# A three-helix minibinder against a peptidase A2 domain protein

The site poses a problem of mixed chemistry. The target, a peptidase A2 domain-containing protein from the TACK group of archaea, sets greasy side chains among acidic and basic ones. A binder has to cover the nonpolar surface without stranding a charge or bringing like charges together.

Target sequence: MLESYVLGDFLGIVRAKVVLRGLRGSKECTALVDTGASTSVVDEDMAEVIGIMRTNRRKSLVSATGHRLEGEVIIIKELDIEGEILDYEKALMVKLSDEVRSTLRKLNVDDSVIIGLATVELAGFLPDTTTGRLRKVELFLLSASDNAMHAP

Starting binder, 72 residues: PPSLSEIFTEEELREILALRSGNPELDLDEDSPESADEQFERALQDPAMQAQIERWQALKARVLAARKRARQ

The predicted pose of the binder on its target:
């Protein structure tokens, strides 16, 4: 089992391409998908640069890496995850420690963004640990005829 | 996992789909005489924008609650 932990880096790690669009700017990156985190997490400095809505509520969570993260609940104007767009997406804004950011860099992902399971599910994906990517699921799709009748 | 029709009514599904098609209401207008900060402040004070954000958050919460129950 110790040997599988090393091999599990490849099988246990899920990454996603994201664009976080705020009111002042945007951030495009590859982010870790953390199935143990209920909400997405963004670094405080990056969040301030792109412009986010503050809720003045504080919250904490424990990531799959075991780190306790505490910060402010924010709303991101638009979160694009693998081409699926979520408007007004809630996230936790955290001043990420050097330790957490170093861990993210070792996983070859951006050190300022972690995608939580809620964001993945709302966008209609499931994590696929065998490919290391997200897999689109049809649970959030309506029939094509319903879409065509309501499209301009 | 349960299908969308098992979680939501047809009206709710139509609303969710419309919200997932994109919503440019908070896009920065680079041609505006207002600065980015002014556009941001105005948009956040708009009651219609606030109501839409609250409605979207309520729909998201219902989806997440249904999905959590399905995982048990």
């Amino acid at each position: 089992m110790l040997e599988s932990y090393v091999l599990g880096d490849f099988l246990g790690i899920v990454r996603a391409k994201v664009v976080l669009r705020g009111l002042r700017g945007s951030k495009e990156c590859t982010a870790l998908v953390d199935t143990g985190a209920s909400t997405s997490v963004v670094d405080e400095d990056m969040a301030e640069v792109i412009g986010i809505m503050r809720t003045n509520r504080r919250k904490s969570l424990v990531s799959a890496t075991g780190h306790r993260l505490e910060g402010e609940v924010i709303i991101i104007k638009e979160l694009d995850i693998e081409g699926e767009i979520l408007d007004y997406e809630k996230a936790l804004m955290v001043k990420l420690s050097d330790e957490v950011r170093s861990t993210l860099r070792k996983l070859n992902v951006d050190d300022s963004v972690i995608i939580g399971l809620a964001t993945v599910e709302l966008a209609g994906f499931l994590p696929d640990t065998t490919t290391g990517r997200l897999r689109k699921v049809e649970l959030f799709l309506l029939s094509a005829s319903d879409n065509a009748m309501h499209a301009p | 996992p349960p299908s969308l029709s098992e979680i939501f009514t047809e009206e709710e599904l139509r609303e969710i789909l419309a919200l997932r098609s994109g919503n440019p209401e908070l896009d920065l207008d680079e041609d505006s005489p207002e600065s980015a900060d002014e556009q941001f402040e105005r948009a956040l004070q708009d009651p219609a924008m606030q109501a839409q954000i609250e409605r979207w958050q309520a729909l998201k919460a219902r989806v997440l609650a249904a999905r959590k129950r399905a995982r048990q």

The structures below are computed, and every gain, loss or tie is an estimate rather than a measurement. Each trial modifies the current lead, initially the starting binder, and is compared with it.

## The third helix and its partners

Trial 1 is Leu26Val + Arg67Gly. The binder's loop residue Leu26 rests on target Leu23 and Lys77, and Arg67, in the third helix, lies against target Phe140. On this prediction, the pair would make binding weaker. No reliable pose emerges. Valine has less reach and glycine both removes a side chain and loosens helices, so either could be responsible.

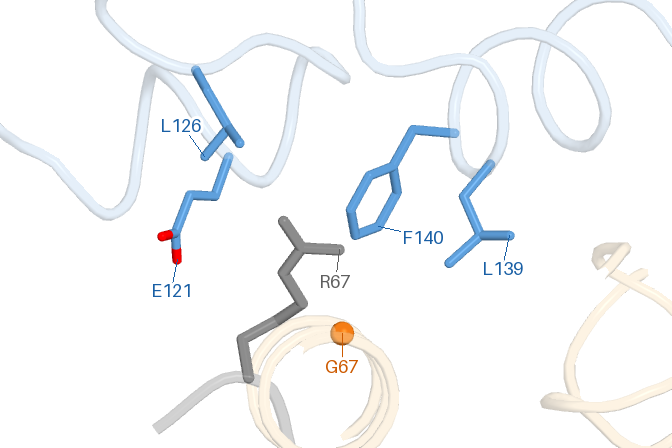
Arg67Gly near target Glu121, Leu126, Leu139 and Phe140, with the old side chain gray, the new one orange and target residues blue. Each close-up shows one of several predicted models, with close polar atoms joined by dashes; the description keeps to bonds found in a majority of the models.

Trial 2, Leu64Phe + Arg67Lys, alters the binder's contact with Phe140 along with Leu64, which sits on the target's helical Ala118 and Leu122. Scoring against the target places the variant below the current lead in predicted binding. Its placement is uncertain. Phenylalanine may be too bulky here, but the lysine's share cannot be separated out.

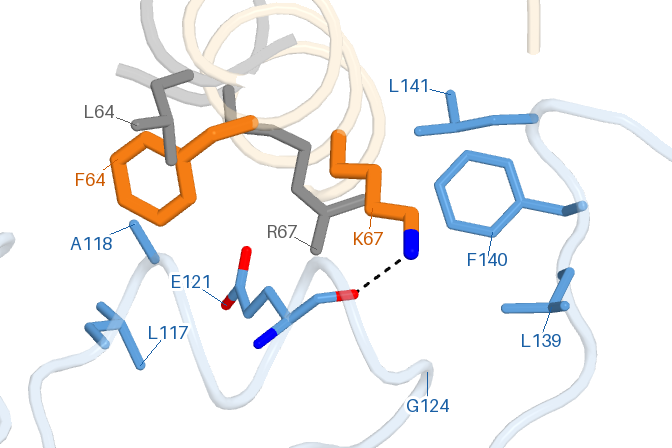
Leu64Phe and Arg67Lys near target Leu117, Ala118, Glu121 and Phe140.

Trial 3 is Leu17Ser + Lys60Ala. Leu17, in the binder's first helix, only grazes target Asn147. Lys60, in the third, pairs with target Glu89, hydrogen-bonds to the backbone of Asp87 and Tyr88, and leans on Leu122. The new sequence is predicted to bind more loosely, and the model cannot settle on a pose. Alanine can supply none of lysine's polar contacts, a plausible cause, although serine might also unsettle the fold.

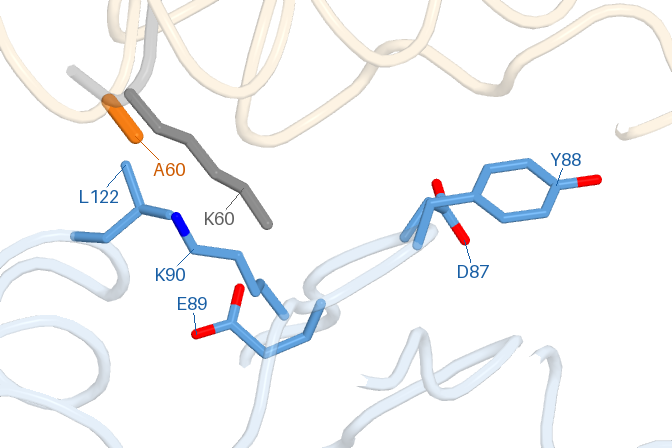
Lys60Ala near target Asp87, Tyr88, Glu89 and Leu122.

Trial 4, Lys60Arg + Arg67Phe, replaces that same lysine and the arginine on target Phe140. With this variant, binding is expected to stay about level with the current lead. Arg60 keeps target Glu89 and Leu122 but lacks the backbone hydrogen bonds, while Phe67 covers Glu121 and Leu122. The pose shifts, taking binder Asp27 out of its salt bridge with target Lys77 and close to the like-charged Asp87. Gains and losses may cancel. The starting binder remains the lead.

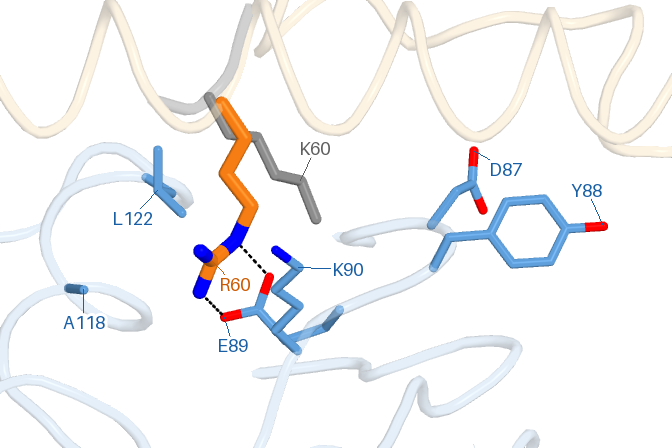
Lys60Arg near target Asp87, Glu89, Lys90 and Leu122.

## The N-terminal end and the edge of the interface

Trial 5 is Pro1Tyr, at the binder's first residue, where proline makes no lasting target contact. On this prediction, the change would make binding much stronger. Tyr1 lies on target Leu126 and Val137, and binder Arg20 gains a salt bridge to target Asp87, though contacts of binder Asp27, Gln52 and Arg67 disappear. The large ring plausibly buries nonpolar surface that proline leaves open. This variant becomes the current lead.

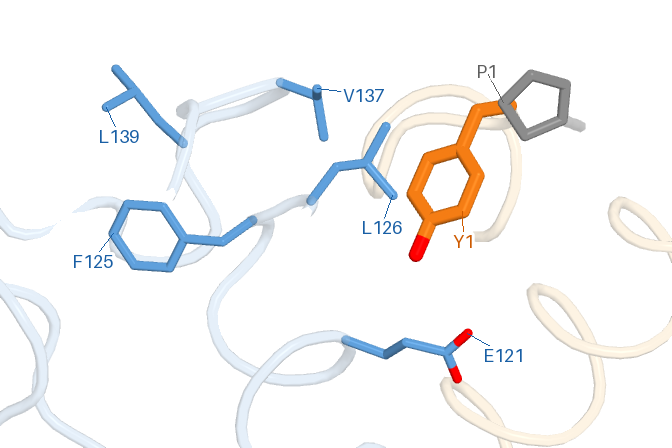
Pro1Tyr near target Phe125, Leu126, Val137 and Leu139.

Trial 6, Leu13Tyr, changes a first-helix binder residue with no persistent hold on the target. Its predicted binding falls far below that of the current lead. Tyr13 finds no steady partner either. Binder Asn23 gains a hydrogen bond to target Tyr88 and Arg20 stops packing on target Asp87, but these small differences do not explain so large a drop.

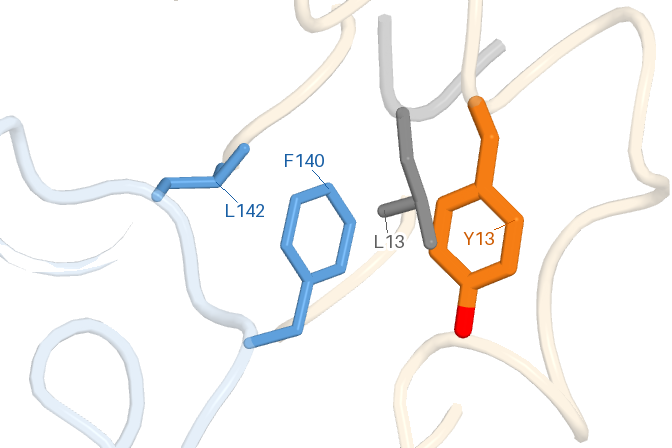
Leu13Tyr near target Phe140 and Leu142.

Trial 7 is Ile7Leu, in the binder's opening loop, again without steady target contact. The sequence is modelled as binding far more loosely, with no dependable pose. Interface contacts offer no explanation; moving the side chain's branch point may disturb the binder's own packing.

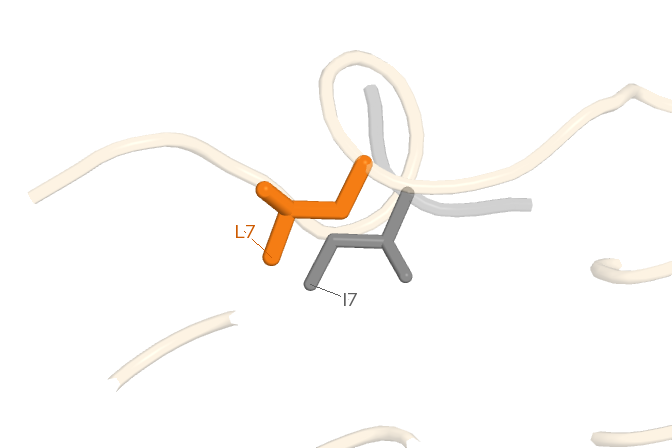
Ile7Leu, with no target residue close enough to draw.

Trial 8, Glu12Asp + Leu59Ala, shortens side chains in the binder's first and third helices, neither in regular contact with the target. Binding is expected to decrease sharply, and the complex cannot be placed with confidence. Aspartate is a poorer helix former and alanine may leave a gap within the binder, but neither idea is tested alone.

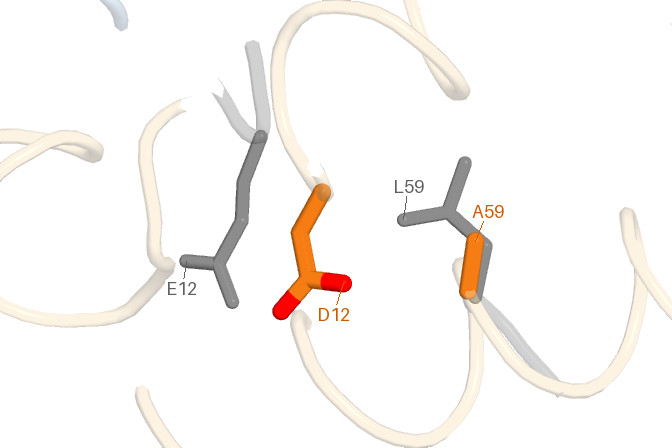
Glu12Asp and Leu59Ala, with no target residue close enough to draw.

## Around target Tyr88

Trial 9 is Trp56Lys. This third-helix tryptophan of the binder lies across target Asp87 and Tyr88. On this prediction, lysine would make binding much weaker. No trustworthy pose is found. A positive charge might seem suited to Asp87, but a flexible chain probably cannot replace the broad, flat indole.

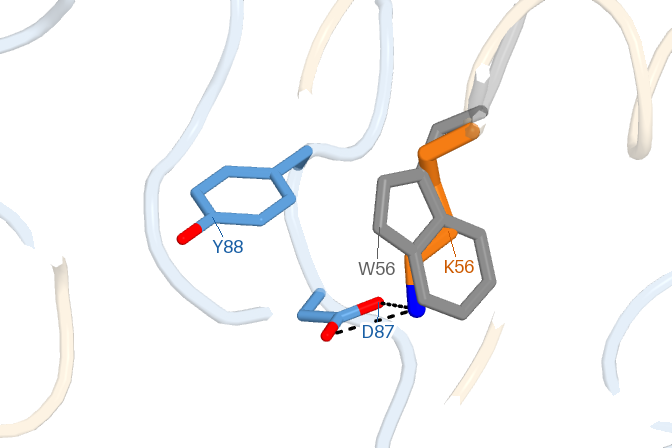
Trp56Lys beside target Asp87 and Tyr88.

Trial 10, Asn23Pro, changes a binder loop residue that hydrogen-bonds to target Asp87 and touches Tyr88. The calculation places its binding above the current lead. Pro23 packs against both residues. In a shifted pose, binder Phe40 reaches target Lys77 and Tyr88, and binder Glu41 pairs with target Arg24, while the Tyr1 contact with Leu126 and the Arg20 contacts with Asp87 lapse. Proline may stiffen the loop in a shape that fits this surface. The new lead carries Pro1Tyr + Asn23Pro.

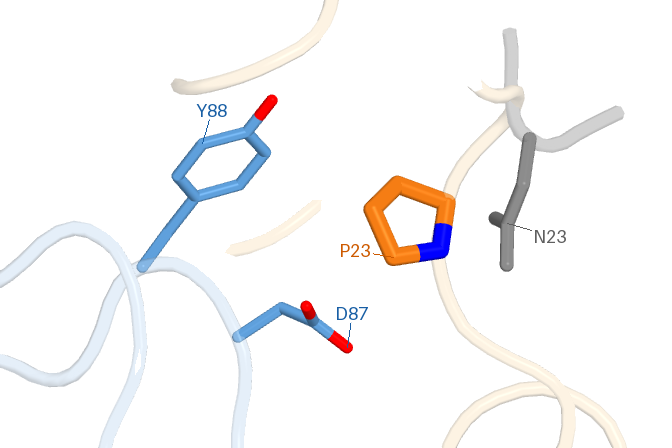
Asn23Pro beside target Asp87 and Tyr88, with the old binder laid onto the new pose.

Trial 11 is Ile53Phe, at a third-helix binder position resting on target Tyr88. The sequence is predicted to bind far more loosely, and no clear pose results. Both residues are hydrophobic, so shape is the likelier issue: a rigid ring may not fit where isoleucine does.

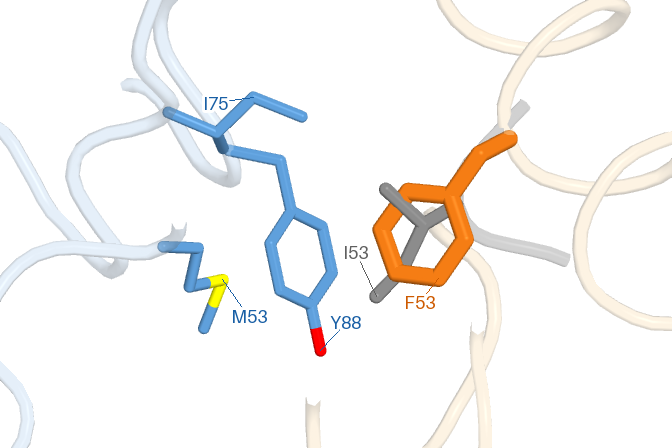
Ile53Phe near target Met53, Ile75 and Tyr88.

## The second helix and the charged strand

Trial 12 is Glu41Tyr. Glu41, in the binder's second helix, touches target Leu23 and forms a salt bridge with Arg24. Binding is expected to decrease greatly. Tyr41 makes no stable contact, and the pose moves. Binder Asp37 takes over Arg24, but Pro23 leaves target Asp87, Phe40 leaves Tyr88 and Gln57 leaves Lys90. The original ion pair may help align the whole interface.

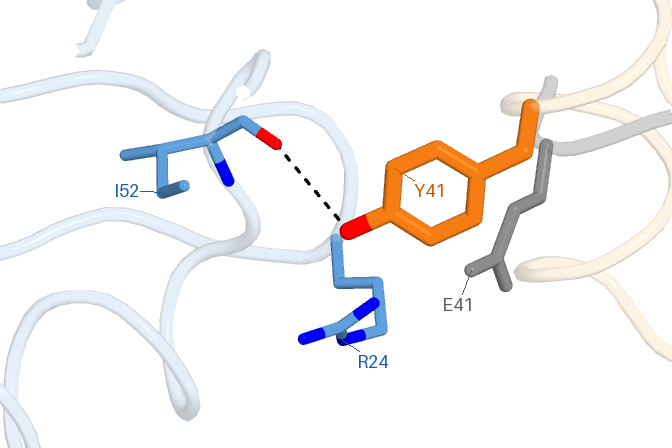
Glu41Tyr near target Arg24 and Ile52, with the old binder laid onto the new pose.

Trial 13 is Arg20Lys + Gln57Asp. Binder Arg20 now only brushes target Leu139 and Leu142, while third-helix Gln57 hydrogen-bonds to the target's Tyr88 backbone and packs on Lys90. On this prediction, the pair would make binding much weaker. The binder adopts a different pose. Lys20 pairs with target Glu84 and contacts Leu86 and Ala123, but approaches Lys136; Asp57 pairs with Lys90 and loses the backbone bond. New salt bridges do not ensure a better design, and the two effects remain entangled.

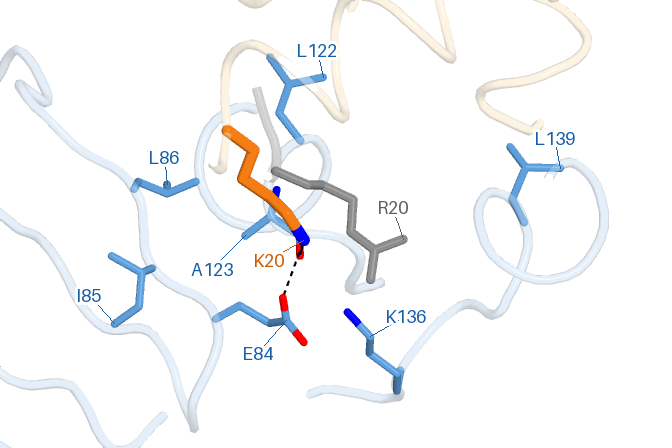
Arg20Lys near target Glu84, Leu86, Ala123 and Lys136.

Trial 14, Gln57Glu, changes only that glutamine on target Tyr88 and Lys90. Its computed binding lies far below the current lead. Glu57 still touches Lys90 but sits near target Glu89 and loses the backbone hydrogen bond. As the pose shifts, binder Glu41, Trp56 and Lys60 also shed contacts. Neither aspartate nor glutamate can donate a hydrogen bond as the amide does, which may explain both trials, with charge repulsion adding a cost here.

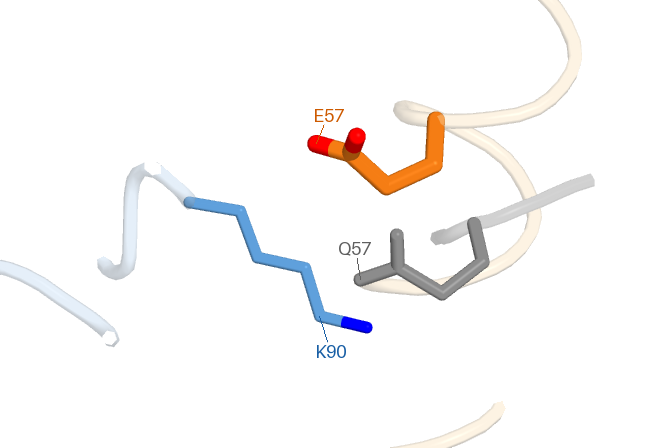
Gln57Glu beside target Lys90, with the old binder laid onto the new pose.

Trial 15 is Leu44Pro, where the binder's second helix covers target Leu23 and Met53. The sequence is predicted to bind much more loosely. Pro44 keeps only Met53. The pose slides, and despite new contacts elsewhere, binder Phe40 loses target Lys77 and Trp56 loses its hydrogen bond to the Asp87 backbone. Proline offers less reach and probably distorts the helix.

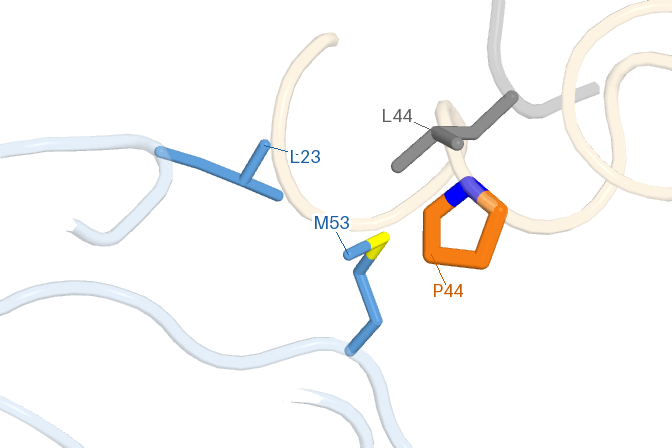
Leu44Pro beside target Leu23 and Met53.

## The target's Leu122 helix and the periphery

Trial 16 applies Lys60Arg + Arg67Phe to the current lead. Binder Lys60 holds target Glu89, Leu122 and the Asp87 and Tyr88 backbone. Arg67 now hydrogen-bonds to the target's Glu121 backbone, packs on Glu121 and Glu138, and pairs with Glu138. Binding is expected to increase. Arg60 trades the backbone bonds for packing on Lys90, keeping Glu89 and Leu122, and Phe67 covers Glu121 and Leu122, although binder Arg20 nears the like-charged target Lys136. This pair was neutral in trial 4, so its packing may pay off only in the pose reached since. Both changes join the lead, and neither can be credited alone.

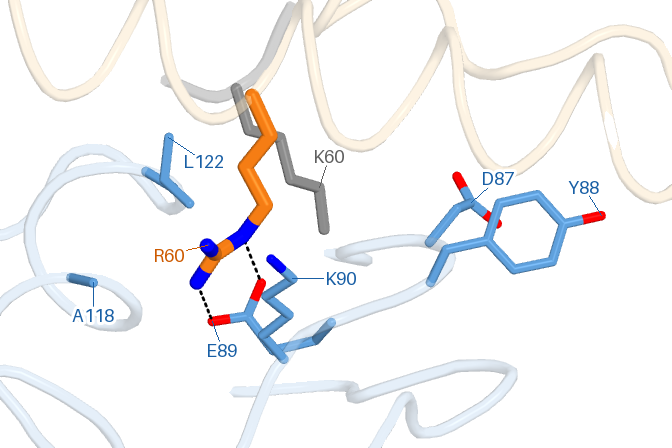
Lys60Arg near target Tyr88, Glu89, Lys90 and Leu122.

Trial 17 is Tyr1Met. The binder's Tyr1 by now has no steady target contact. On this prediction, methionine would make binding about the same. Met1 is equally unattached, suggesting that the ring's early role has faded in this pose. Tyr1 stays.

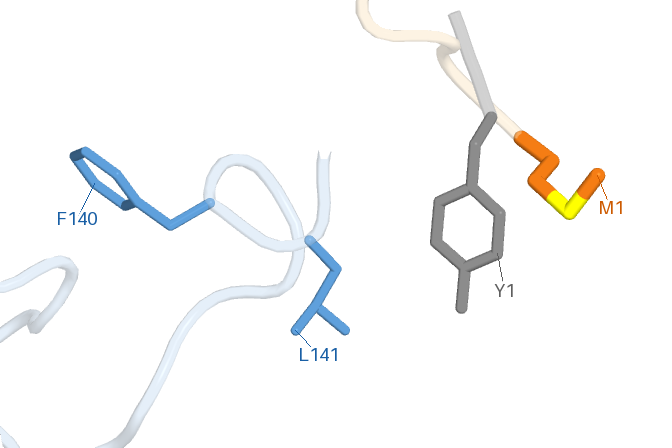
Tyr1Met near target Phe140 and Leu141.

Trial 18 returns to Leu13Tyr, with the binder's leucine still lacking a steady partner. The calculation places its binding roughly level with the current lead. Tyr13 merely skims target Leu142. The contrast with trial 6 suggests dependence on the surrounding design, though the contacts do not show why. Leu13 stays.

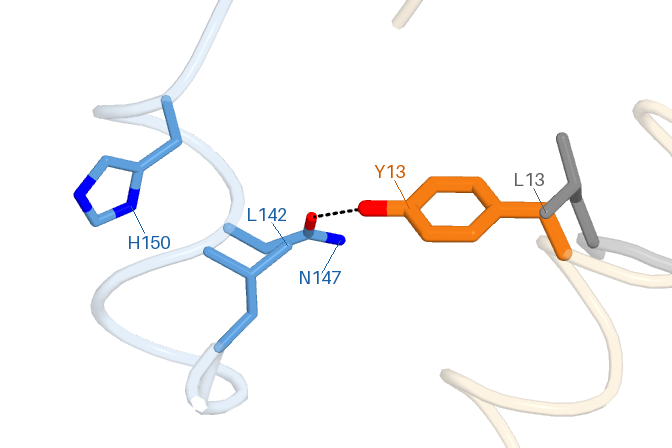
Leu13Tyr near target Leu142, Asn147 and His150.

## What the target wants

The best design is the lead from trial 16, carrying Pro1Tyr + Asn23Pro + Lys60Arg + Arg67Phe. It has a confidently modelled interface and is predicted to bind far better than the start.

Final sequence: YPSLSEIFTEEELREILALRSGPPELDLDEDSPESADEQFERALQDPAMQAQIERWQALRARVLAAFKRARQ

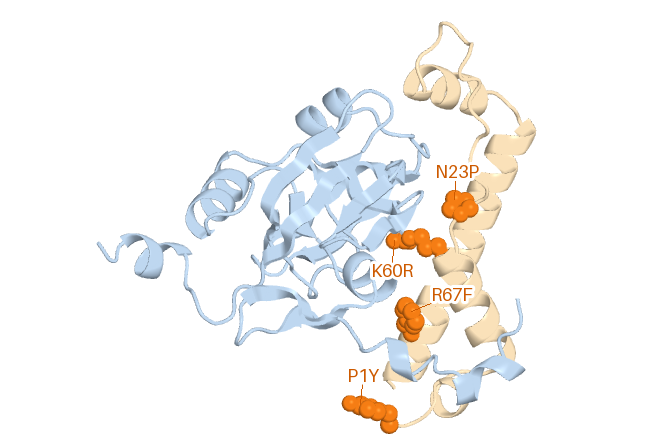
The final complex, with the target pale blue, the binder pale orange and the side chains that differ from the start as orange spheres.

The predictions favor surrounding target Tyr88 with well-fitted binder side chains: proline at 23, phenylalanine at 40, isoleucine at 53 and tryptophan at 56. They also favor a neutral glutamine at 57 that can bond to the Tyr88 backbone. The binder's second helix contributes leucine at 44 over target Leu23 and Met53, and glutamate at 41 facing target Arg24, with Asp37 paired to target Lys77. Along the third helix, the preferred arrangement has a long cation at 60 for target Glu89, and Val63, Leu64 and Phe67 over target Leu122, followed by Arg71 paired with target Glu121. Several of these residues were never varied alone, so their roles rest on modelled contacts.

The predictions argue against an acid at binder position 57, lysine at 56, phenylalanine at 53, tyrosine at 41 and proline at 44. They also counsel care with positions off the interface, such as Ile7, and show that a change judged on one lead can fare differently on another.